Editing a minibinder against a bacterial DNA ligase

The target is an ATP-dependent DNA ligase from Bradyrhizobium, possibly a single domain of it.

Target sequence: MEAWLKVKSVQREKFPMVGFIKDPTGVAALYLGKQEGKELRYMGKVGTGWSRTTSRKIRDALDTVVSPKQKLTKPIKKPKATWVEPKFYADVEYRDITSEGLLRASSFKGLSKGTRRS

Starting binder sequence: MKLSADEKYIIILYELLEKAKKISYEAVKIVKKMIQDFIKEVVKQGDEKIADLADYLEDYAIDILGDFFERAEKNQ

Here is the predicted structure of the unmutated complex.
């Protein structure tokens, strides 16, 4: 077994989307949060993982919940972002978390609503 | 004054991004993908300093795309 196996496991988790960057075909990036008690903390970005069709689907969903203000408890500086209510979730694969608690090498895997259970 | 191969590549990606933003939205998207592919490679190698630099470049590329779209919406 060689060193190429040292980064073999990826993490997969669903995060509420708190903002996005517009693209002519949908979205160029997503900004993620995580609910931790009363706080909605910034968890990082996703800049890849969607087709053009999926990008449009994400955009259409997020356009229904645009907010004039960030819902993150501690605002981030993203002047080109469109902020949204954290009602839609991104299913995300990621390999690492930075020392600042942000996702790294993340990829979008699916769009979902918050809760769909009775 | 010695730059590793990965540090040199970061500089190349930055220069490509600066050129791409003067060309087109699609050119910037191509460089963004190159940065994303590089991040995956660097994370596999466990090079945290290079990964941090590449994350910053990705953020910058994303901001450039947002600026492009915002200017287009303002009827530029």
């Amino acid at each position: 077994m060689e060193a190429w196996l040292k980064v073999k496991s990826v993490q997969r988790e669903k995060f509420p989307m708190v903002g996005f960057i517009k693209d002519p075909t949908g979205v160029a990036a997503l900004y993620l949060g995580k609910q931790e008690g009363k706080e909605l903390r910034y968890m990082g970005k996703v800049g890849t993982g969607w087709s053009r069709t999926t990008s449009r689907k994400i955009r259409d969903a997020l356009d229904t919940v645009v907010s004039p203000k960030q819902k993150l408890t501690k605002p981030i500086k993203k002047p080109k972002a469109t902020w949204v209510e954290p009602k839609f979730y991104a299913d995300v694969e990621y390999r690492d978390i930075t020392s600042e608690g942000l996702l790294r090498a993340s990829s979008f895997k699916g769009l979902s609503k918050g809760t769909r259970r009775s | 004054m010695k730059l590793s191969a990965d540090e040199k590549y970061i500089i190349i990606l930055y220069e490509l991004l600066e050129k791409a933003k003067k060309i087109s939205y699609e050119a910037v998207k191509i460089v963004k993908k190159m940065i994303q592919d590089f991040i995956k490679e660097v994370v596999k190698q466990g090079d945290e300093k290079i990964a941090d630099l590449a994350d910053y470049l990705e953020d910058y590329a994303i901001d450039i795309l947002g600026d492009f779209f915002e200017r287009a919406e303002k009827n530029q």

Nothing here comes from experiment: every structure and every effect on binding is a computational prediction.

Round 1. Is binding to the target worse or better with Glu48Asp in the binder? Result: Worse, by prediction. Glu48, in binder helix 3, lies near the like charge of target Asp96. The shorter aspartate keeps that uneasy neighbour while gaining packing and a salt bridge with target Arg104. However, binder Ala51 and Asp55 lose their own contacts with Arg104, so the new bridge may merely displace useful interactions. The starting design remains the current lead.

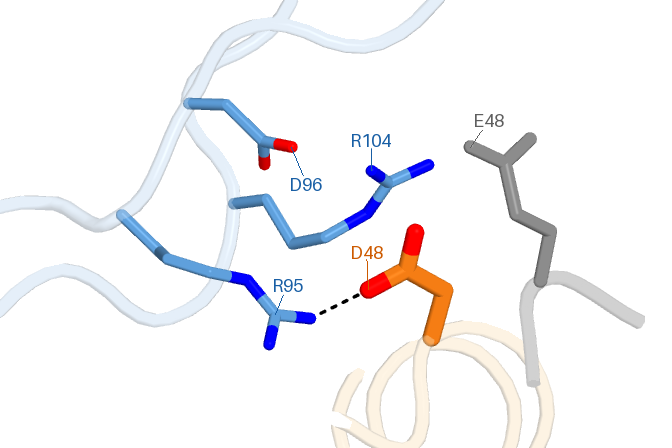
Binder edit Glu48Asp beside target Arg95, Asp96 and Arg104, with the old side chain gray, the new one orange and target residues blue. The close-ups each come from a single predicted structure, whose polar contacts are dashed; a bond that most other predictions lack is treated as absent in the text.

Round 2. Does Gln45Trp favour or disfavour binding? Result: It strongly disfavours predicted binding. Binder Gln45, in helix 2, has no lasting contact with the target, and with tryptophan there the binder cannot be placed reliably. The bulky ring might disturb the binder's own shape, but the contacts offer no explanation. The edit is dropped.

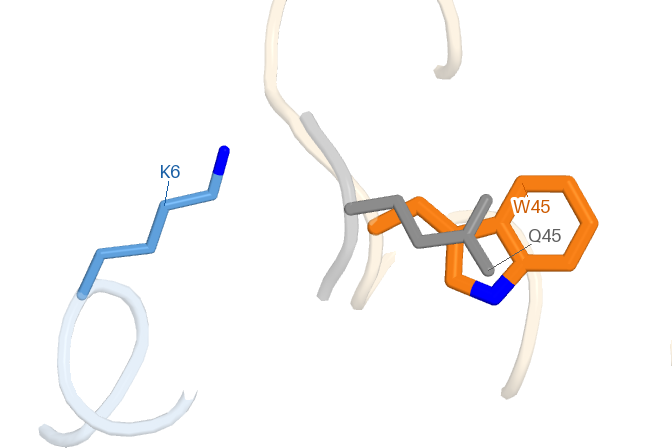
Gln45Trp near target Lys6, with the variant laid onto the earlier design's pose.

Round 3. Do Glu58Arg and Ile62Val together weaken binding? Result: Yes, they are predicted to weaken it greatly. In binder helix 3, Glu58 lies against target Lys45 and forms a salt bridge with it, while Ile62 nestles against target Ile21, Ala29 and Lys45. The variant has no dependable bound arrangement. Arginine could repel the lysine and valine could leave a gap, but this round cannot separate the two. Neither is kept.

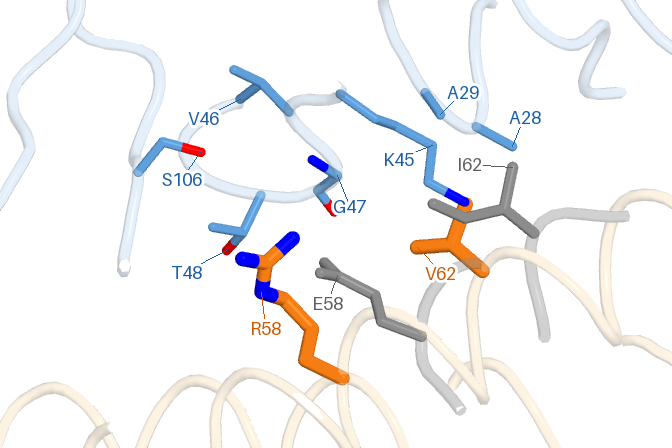
Ile62Val and Glu58Arg with target Ala28, Ala29, Lys45, Gly47 and Thr48.

Round 4. Does the Lys32Asn and Glu58Gln variant weaken or strengthen the association with the target? Result: It does neither appreciably in the prediction. Binder Lys32, in helix 2, hydrogen-bonds to the backbone of target Ala28 and Gly47, and the shorter asparagine reaches only Gly47. Gln58 still rests on target Lys45 but has no charge for a salt bridge. New contacts elsewhere, including a hydrogen bond from binder Tyr25 to target Thr25, may offset these losses. The current lead stands.

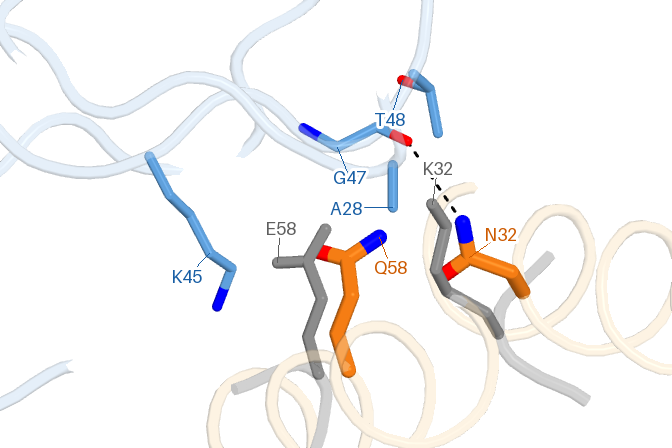
Glu58Gln and Lys32Asn with target Ala28, Lys45, Gly47 and Thr48.

Round 5. Is binding better after Glu26Ala and Asp67Pro, or not? Result: Not. It is predicted to be far worse. Binder Glu26, in helix 2, has no regular partner on the target, whereas Asp67, in helix 3, packs and forms a salt bridge with target Lys80. No trustworthy complex emerges after the edits. Proline is the likelier cause, since it removes the charge and tends to break helices, though it is not tested alone. Both edits are discarded.

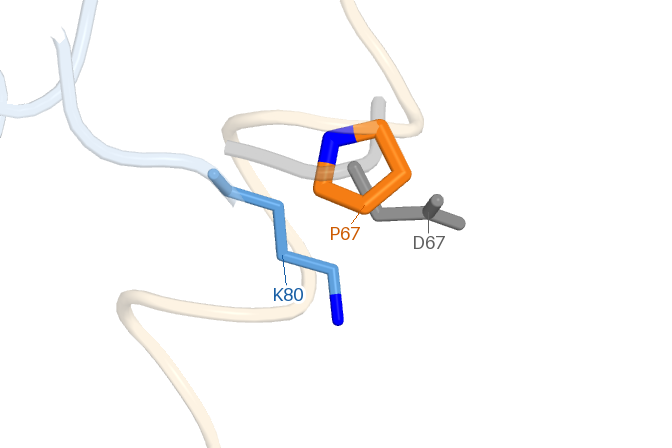
Asp67Pro beside target Lys80.

Round 6. Is binding worse or better with Gln45His? Result: Worse, as modelled. Neither the old glutamine nor the new histidine keeps in touch with the target, so the contacts do not explain the decline. Together with the tryptophan result, this suggests that binder position 45 tolerates rings poorly. Glutamine stays.

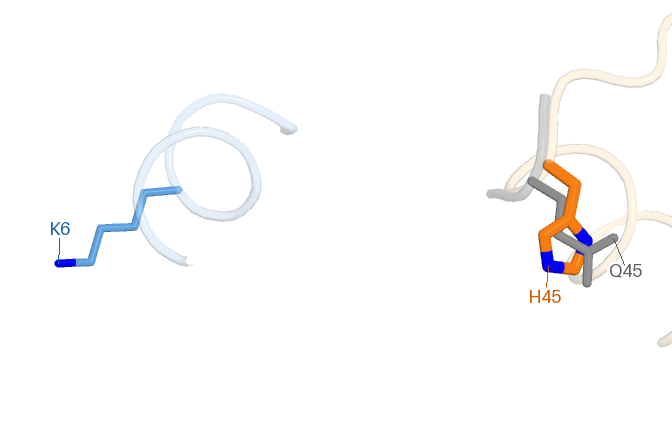
Gln45His near target Lys6.

Round 7. Does pairing Tyr25Leu with Asp59Asn favour or disfavour binding? Result: It disfavours computed binding. Binder Tyr25, in helix 2, hydrogen-bonds to target Asp23 and lies against Asp23 and Pro24. Leucine, lacking a hydroxyl, keeps only the Pro24 contact. In helix 3, binder Asp59 forms salt bridges with target Lys45 and Lys78, while neutral asparagine manages just a hydrogen bond to Lys45. Either loss could matter, as could binder Asp55 switching from target Arg104 to Lys45. The current lead is unchanged.

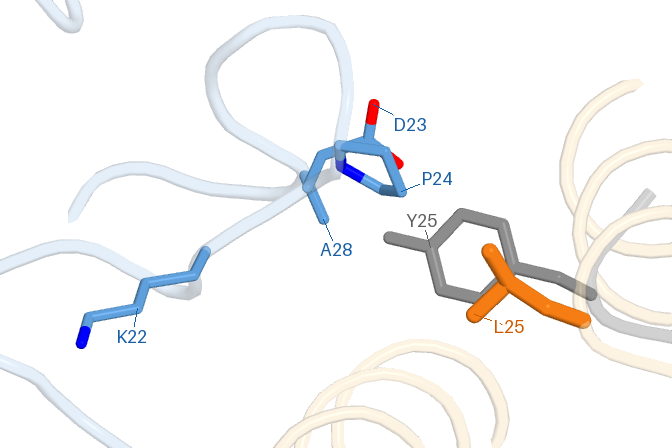
Tyr25Leu with target Lys22, Asp23, Pro24 and Ala28.

Round 8. Do Asp55Lys and Asp67Trp weaken binding? Result: Yes, severely, according to the prediction. Binder Asp55 forms a salt bridge with target Arg104, and its backbone hydrogen-bonds to target Lys45. Binder Asp67 pairs with target Lys80. The variant finds no convincing position on the target. Stripping acids from helix 3 and adding a lysine probably suits this positive surface badly, although the blame cannot be divided. Neither edit is carried forward.

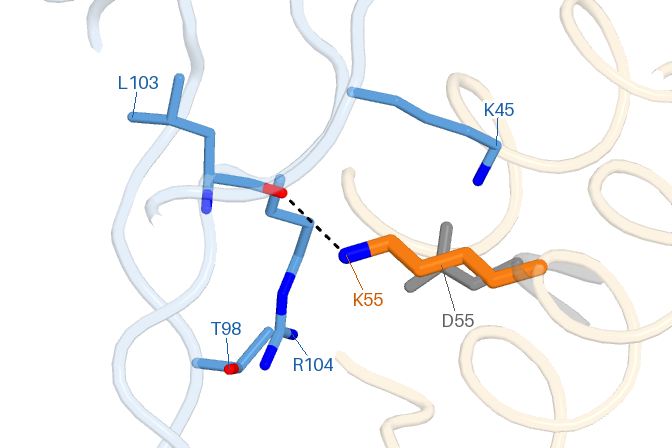
Asp55Lys with target Lys45, Thr98, Leu103 and Arg104.

Round 9. Does Glu58Arg on its own weaken or strengthen the association? Result: It sharply weakens the predicted association. Binder Glu58 supplied packing and an opposite charge for target Lys45, and with arginine the way the binder sits becomes uncertain. Repulsion between positive side chains is a reasonable inference. This edit alone is enough to produce a drop like that in round 3, which leaves the effect of Ile62Val unknown. Glutamate stays.

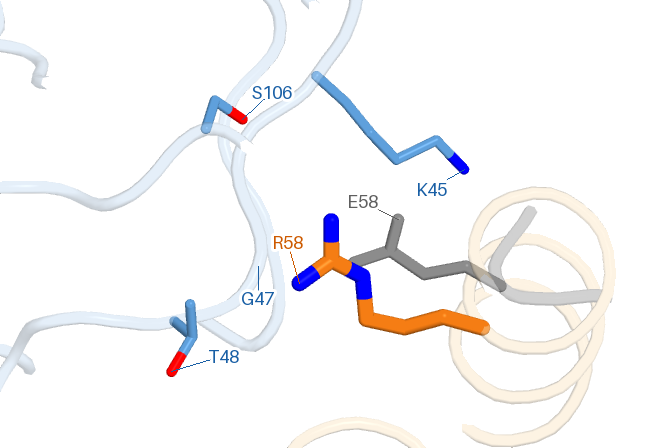
Glu58Arg with target Lys45, Gly47, Thr48 and Ser106.

Round 10. Is binding better after Ala51Leu and Asp63Asn, or not? Result: Not better; the prediction is about the same. Both sites lie in binder helix 3. Ala51 touches target Arg104, and the larger leucine also reaches Arg95. Asp63 only grazes target Tyr31, Lys78 and Lys80, and asparagine finds no consistent partner. Binder Lys44 gains contacts with target Val7 and Lys8, but binder Val43 and Asp55 lose theirs with Arg104, so gains and losses may cancel. The current lead is retained.

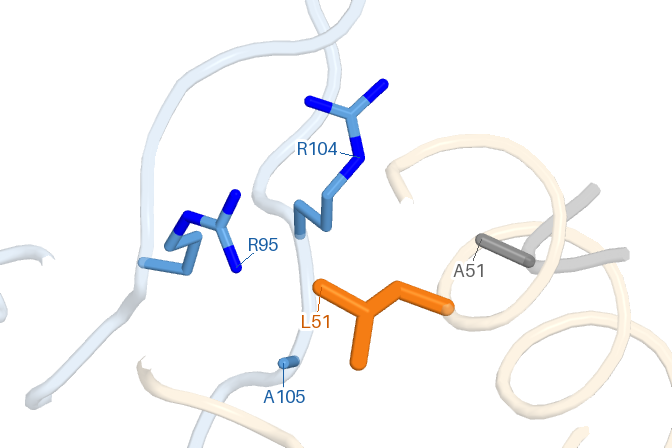
Ala51Leu with target Arg95, Arg104 and Ala105.

Round 11. Is binding worse or better with Lys40Val? Result: Better, by prediction. Binder Lys40, in helix 2, has no stable target contact, while valine packs against target Arg95. A small nonpolar side chain can rest on the hydrocarbon part of an arginine, and removing a positive charge nearby plausibly helps too. The gain comes despite a lost salt bridge between binder Glu70 and target Lys80. This variant becomes the current lead.

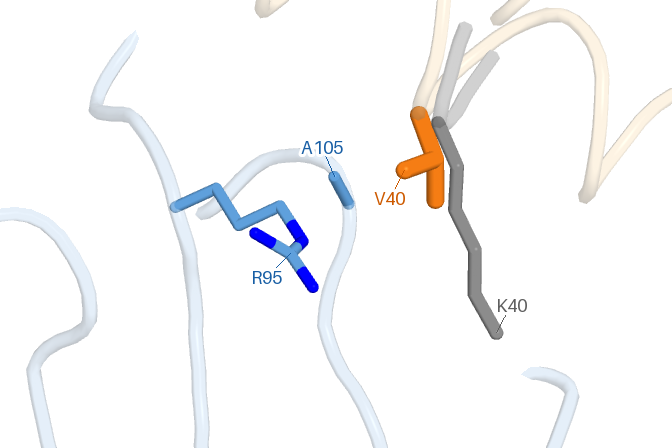
Lys40Val with target Arg95 and Ala105.

Round 12. Does combining Asp63Ser with Phe69Tyr favour or disfavour binding? Result: It favours predicted binding. Where binder Asp63 only brushed target Lys80, Ser63 hydrogen-bonds to it through both backbone and side chain. Further along helix 3, Tyr69 preserves the phenylalanine's packing against target Lys22, Asp23 and Pro24. Binder Phe68 also settles onto Pro24, while binder Asp67 loses its packing against Lys80. The compact serine may fit beside the lysine more easily, but neither edit is tested separately. Both join Val40 in the current lead.

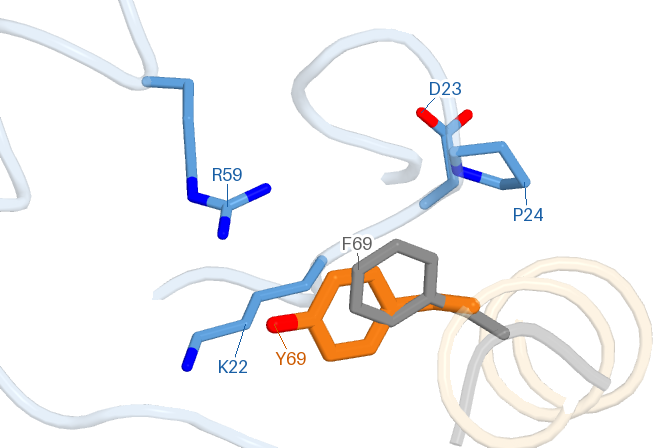
Phe69Tyr with target Lys22, Asp23, Pro24 and Arg59.

Round 13. Do Tyr25Met and Leu65Arg weaken binding? Result: Yes, the computed loss is large. In the current lead, binder Tyr25 packs along target Asp23, Pro24 and Thr25, hydrogen-bonding to Asp23 and Thr25. Methionine retains only the Pro24 packing. In helix 3, binder Arg65 keeps the leucine's contact with target Ala28 and adds a salt bridge to Asp23, yet the pair still fares badly. As in round 7, losing the tyrosine's hydroxyl and ring may be costly, though both rounds include another edit. The pair is dropped.

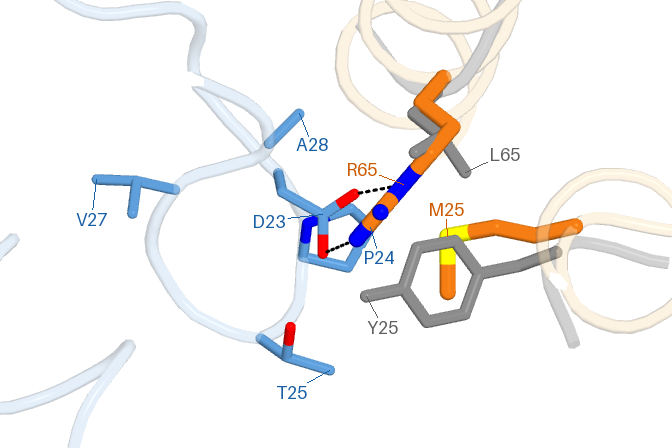
Tyr25Met and Leu65Arg with target Asp23, Pro24, Thr25, Val27 and Ala28.

Round 14. Does the Glu58Met and Phe68Trp variant weaken or strengthen the association? Result: It weakens it in the model. Binder Met58 still lies against target Lys45 but cannot form the glutamate's salt bridge. Binder Trp68 touches target Pro24 as phenylalanine did, gaining no new partner for its bulk. The missing charge is a plausible cause, though the tryptophan may contribute. The current lead holds.

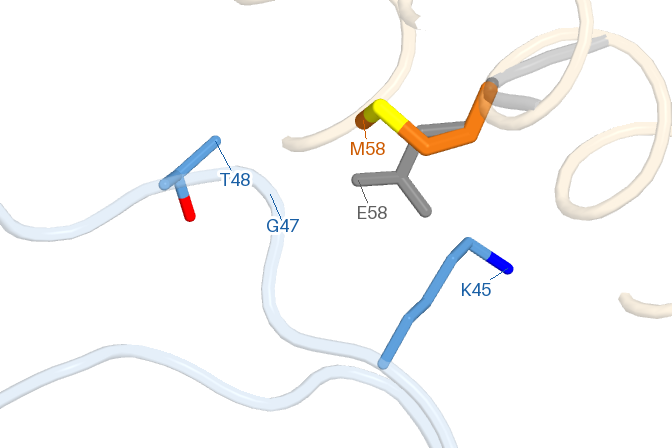
Glu58Met with target Lys45, Gly47 and Thr48.

Round 15. Is binding better after Glu48Gln and Glu70Lys, or not? Result: Not better; predicted binding hardly changes. In the current lead, binder Glu48 only skims target Arg104, and glutamine forms a hydrogen bond with it. Binder position 70 has little contact with target Lys80 as either glutamate or lysine. The charge reversal may be tolerated because this helix 3 site is at the fringe of the interface. Neither edit is adopted.

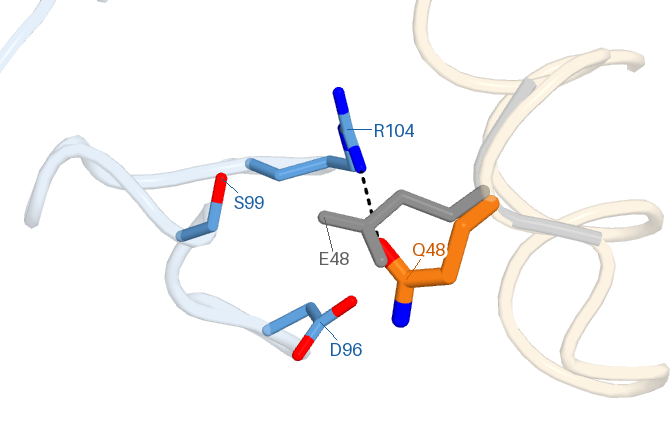
Glu48Gln with target Asp96, Ser99 and Arg104.

Round 16. Is binding worse or better with Lys44Asp and Ala72Met? Result: Neither; it is computed to be about the same. Binder Lys44, in helix 2, has only glancing contact with target Lys6, Val7 and Arg95, while aspartate packs against target Lys8 and forms a salt bridge with Arg95. In helix 3, binder Met72 reaches target Pro24, which alanine did not. These gains may be offset as binder Val43 leaves target Asp96 and the backbone of binder Ser63 releases target Lys80. The current lead stays.

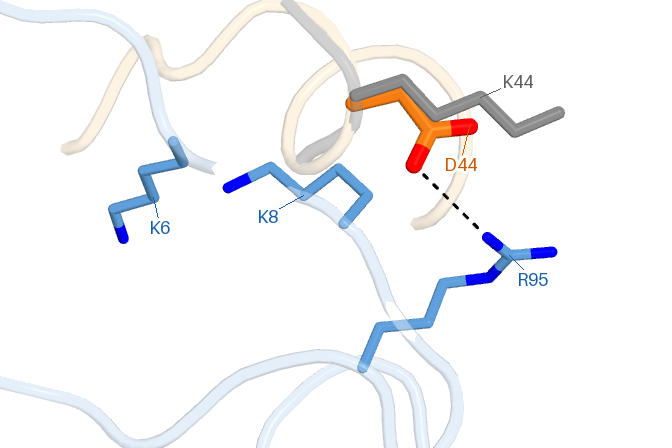
Lys44Asp with target Lys6, Lys8 and Arg95.

Round 17. Does Glu58Gln alone favour or disfavour binding? Result: It disfavours modelled binding. Binder Gln58 keeps the packing against target Lys45 but replaces the salt bridge with a hydrogen bond. The two side chains are nearly the same shape, which suggests that the charge matters. The same edit showed no net cost in round 4, where Lys32Asn or the earlier binder sequence may have masked it. The edit is not kept.

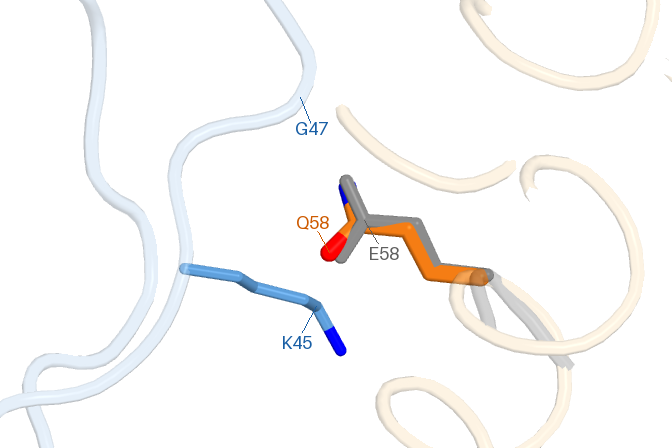
Glu58Gln with target Lys45 and Gly47.

The best design overall is the lead from round 12, carrying Lys40Val, Asp63Ser and Phe69Tyr. It is predicted to bind far better than the starting design, and its interface is modelled with confidence.

Final binder sequence: MKLSADEKYIIILYELLEKAKKISYEAVKIVKKMIQDFIVEVVKQGDEKIADLADYLEDYAISILGDFYERAEKNQ

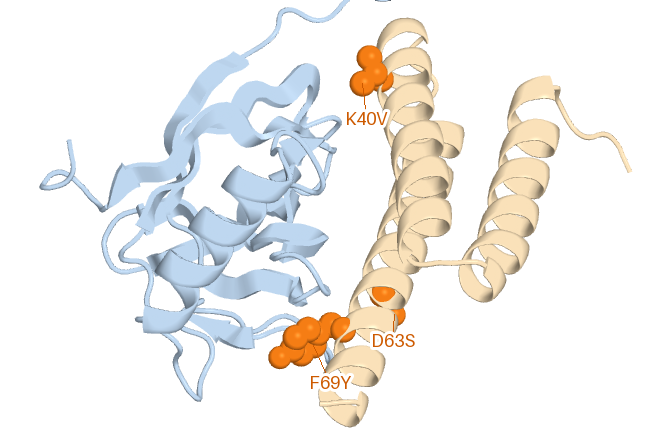
The whole final complex, with the target pale blue, the binder pale orange and side chains that differ from the start as orange spheres.

Against this target, the predictions favour an acidic face on binder helix 3. Asp52 and Asp55 meet target Arg104, Glu58 and Asp59 meet target Lys45, Asp59 also reaches Lys78, and Asp67 meets Lys80. The evidence is clearest for Glu58, since the others are changed only in pairs or not at all.

Around these charges, the predictions favour a small nonpolar residue at binder position 40 against target Arg95, and the combination of Ser63 beside target Lys80 with Tyr69. Binder Tyr25, Phe68 and Tyr69 cover the target loop around Pro24, where the ring and hydroxyl of Tyr25 appear worth keeping. Binder Ile39, Val43, Ile62 and Leu65 supply nonpolar packing, while Lys32 and Gln36 hydrogen-bond to the target backbone around Gly47.

The predictions argue against a positive or neutral residue at binder position 58, rings at 45 and aspartate at 48, and less directly against lysine at 55 and proline or tryptophan at 67. They favour edits that preserve the existing contacts with target Lys45 and Arg104, since a new salt bridge alone does not ensure better predicted binding.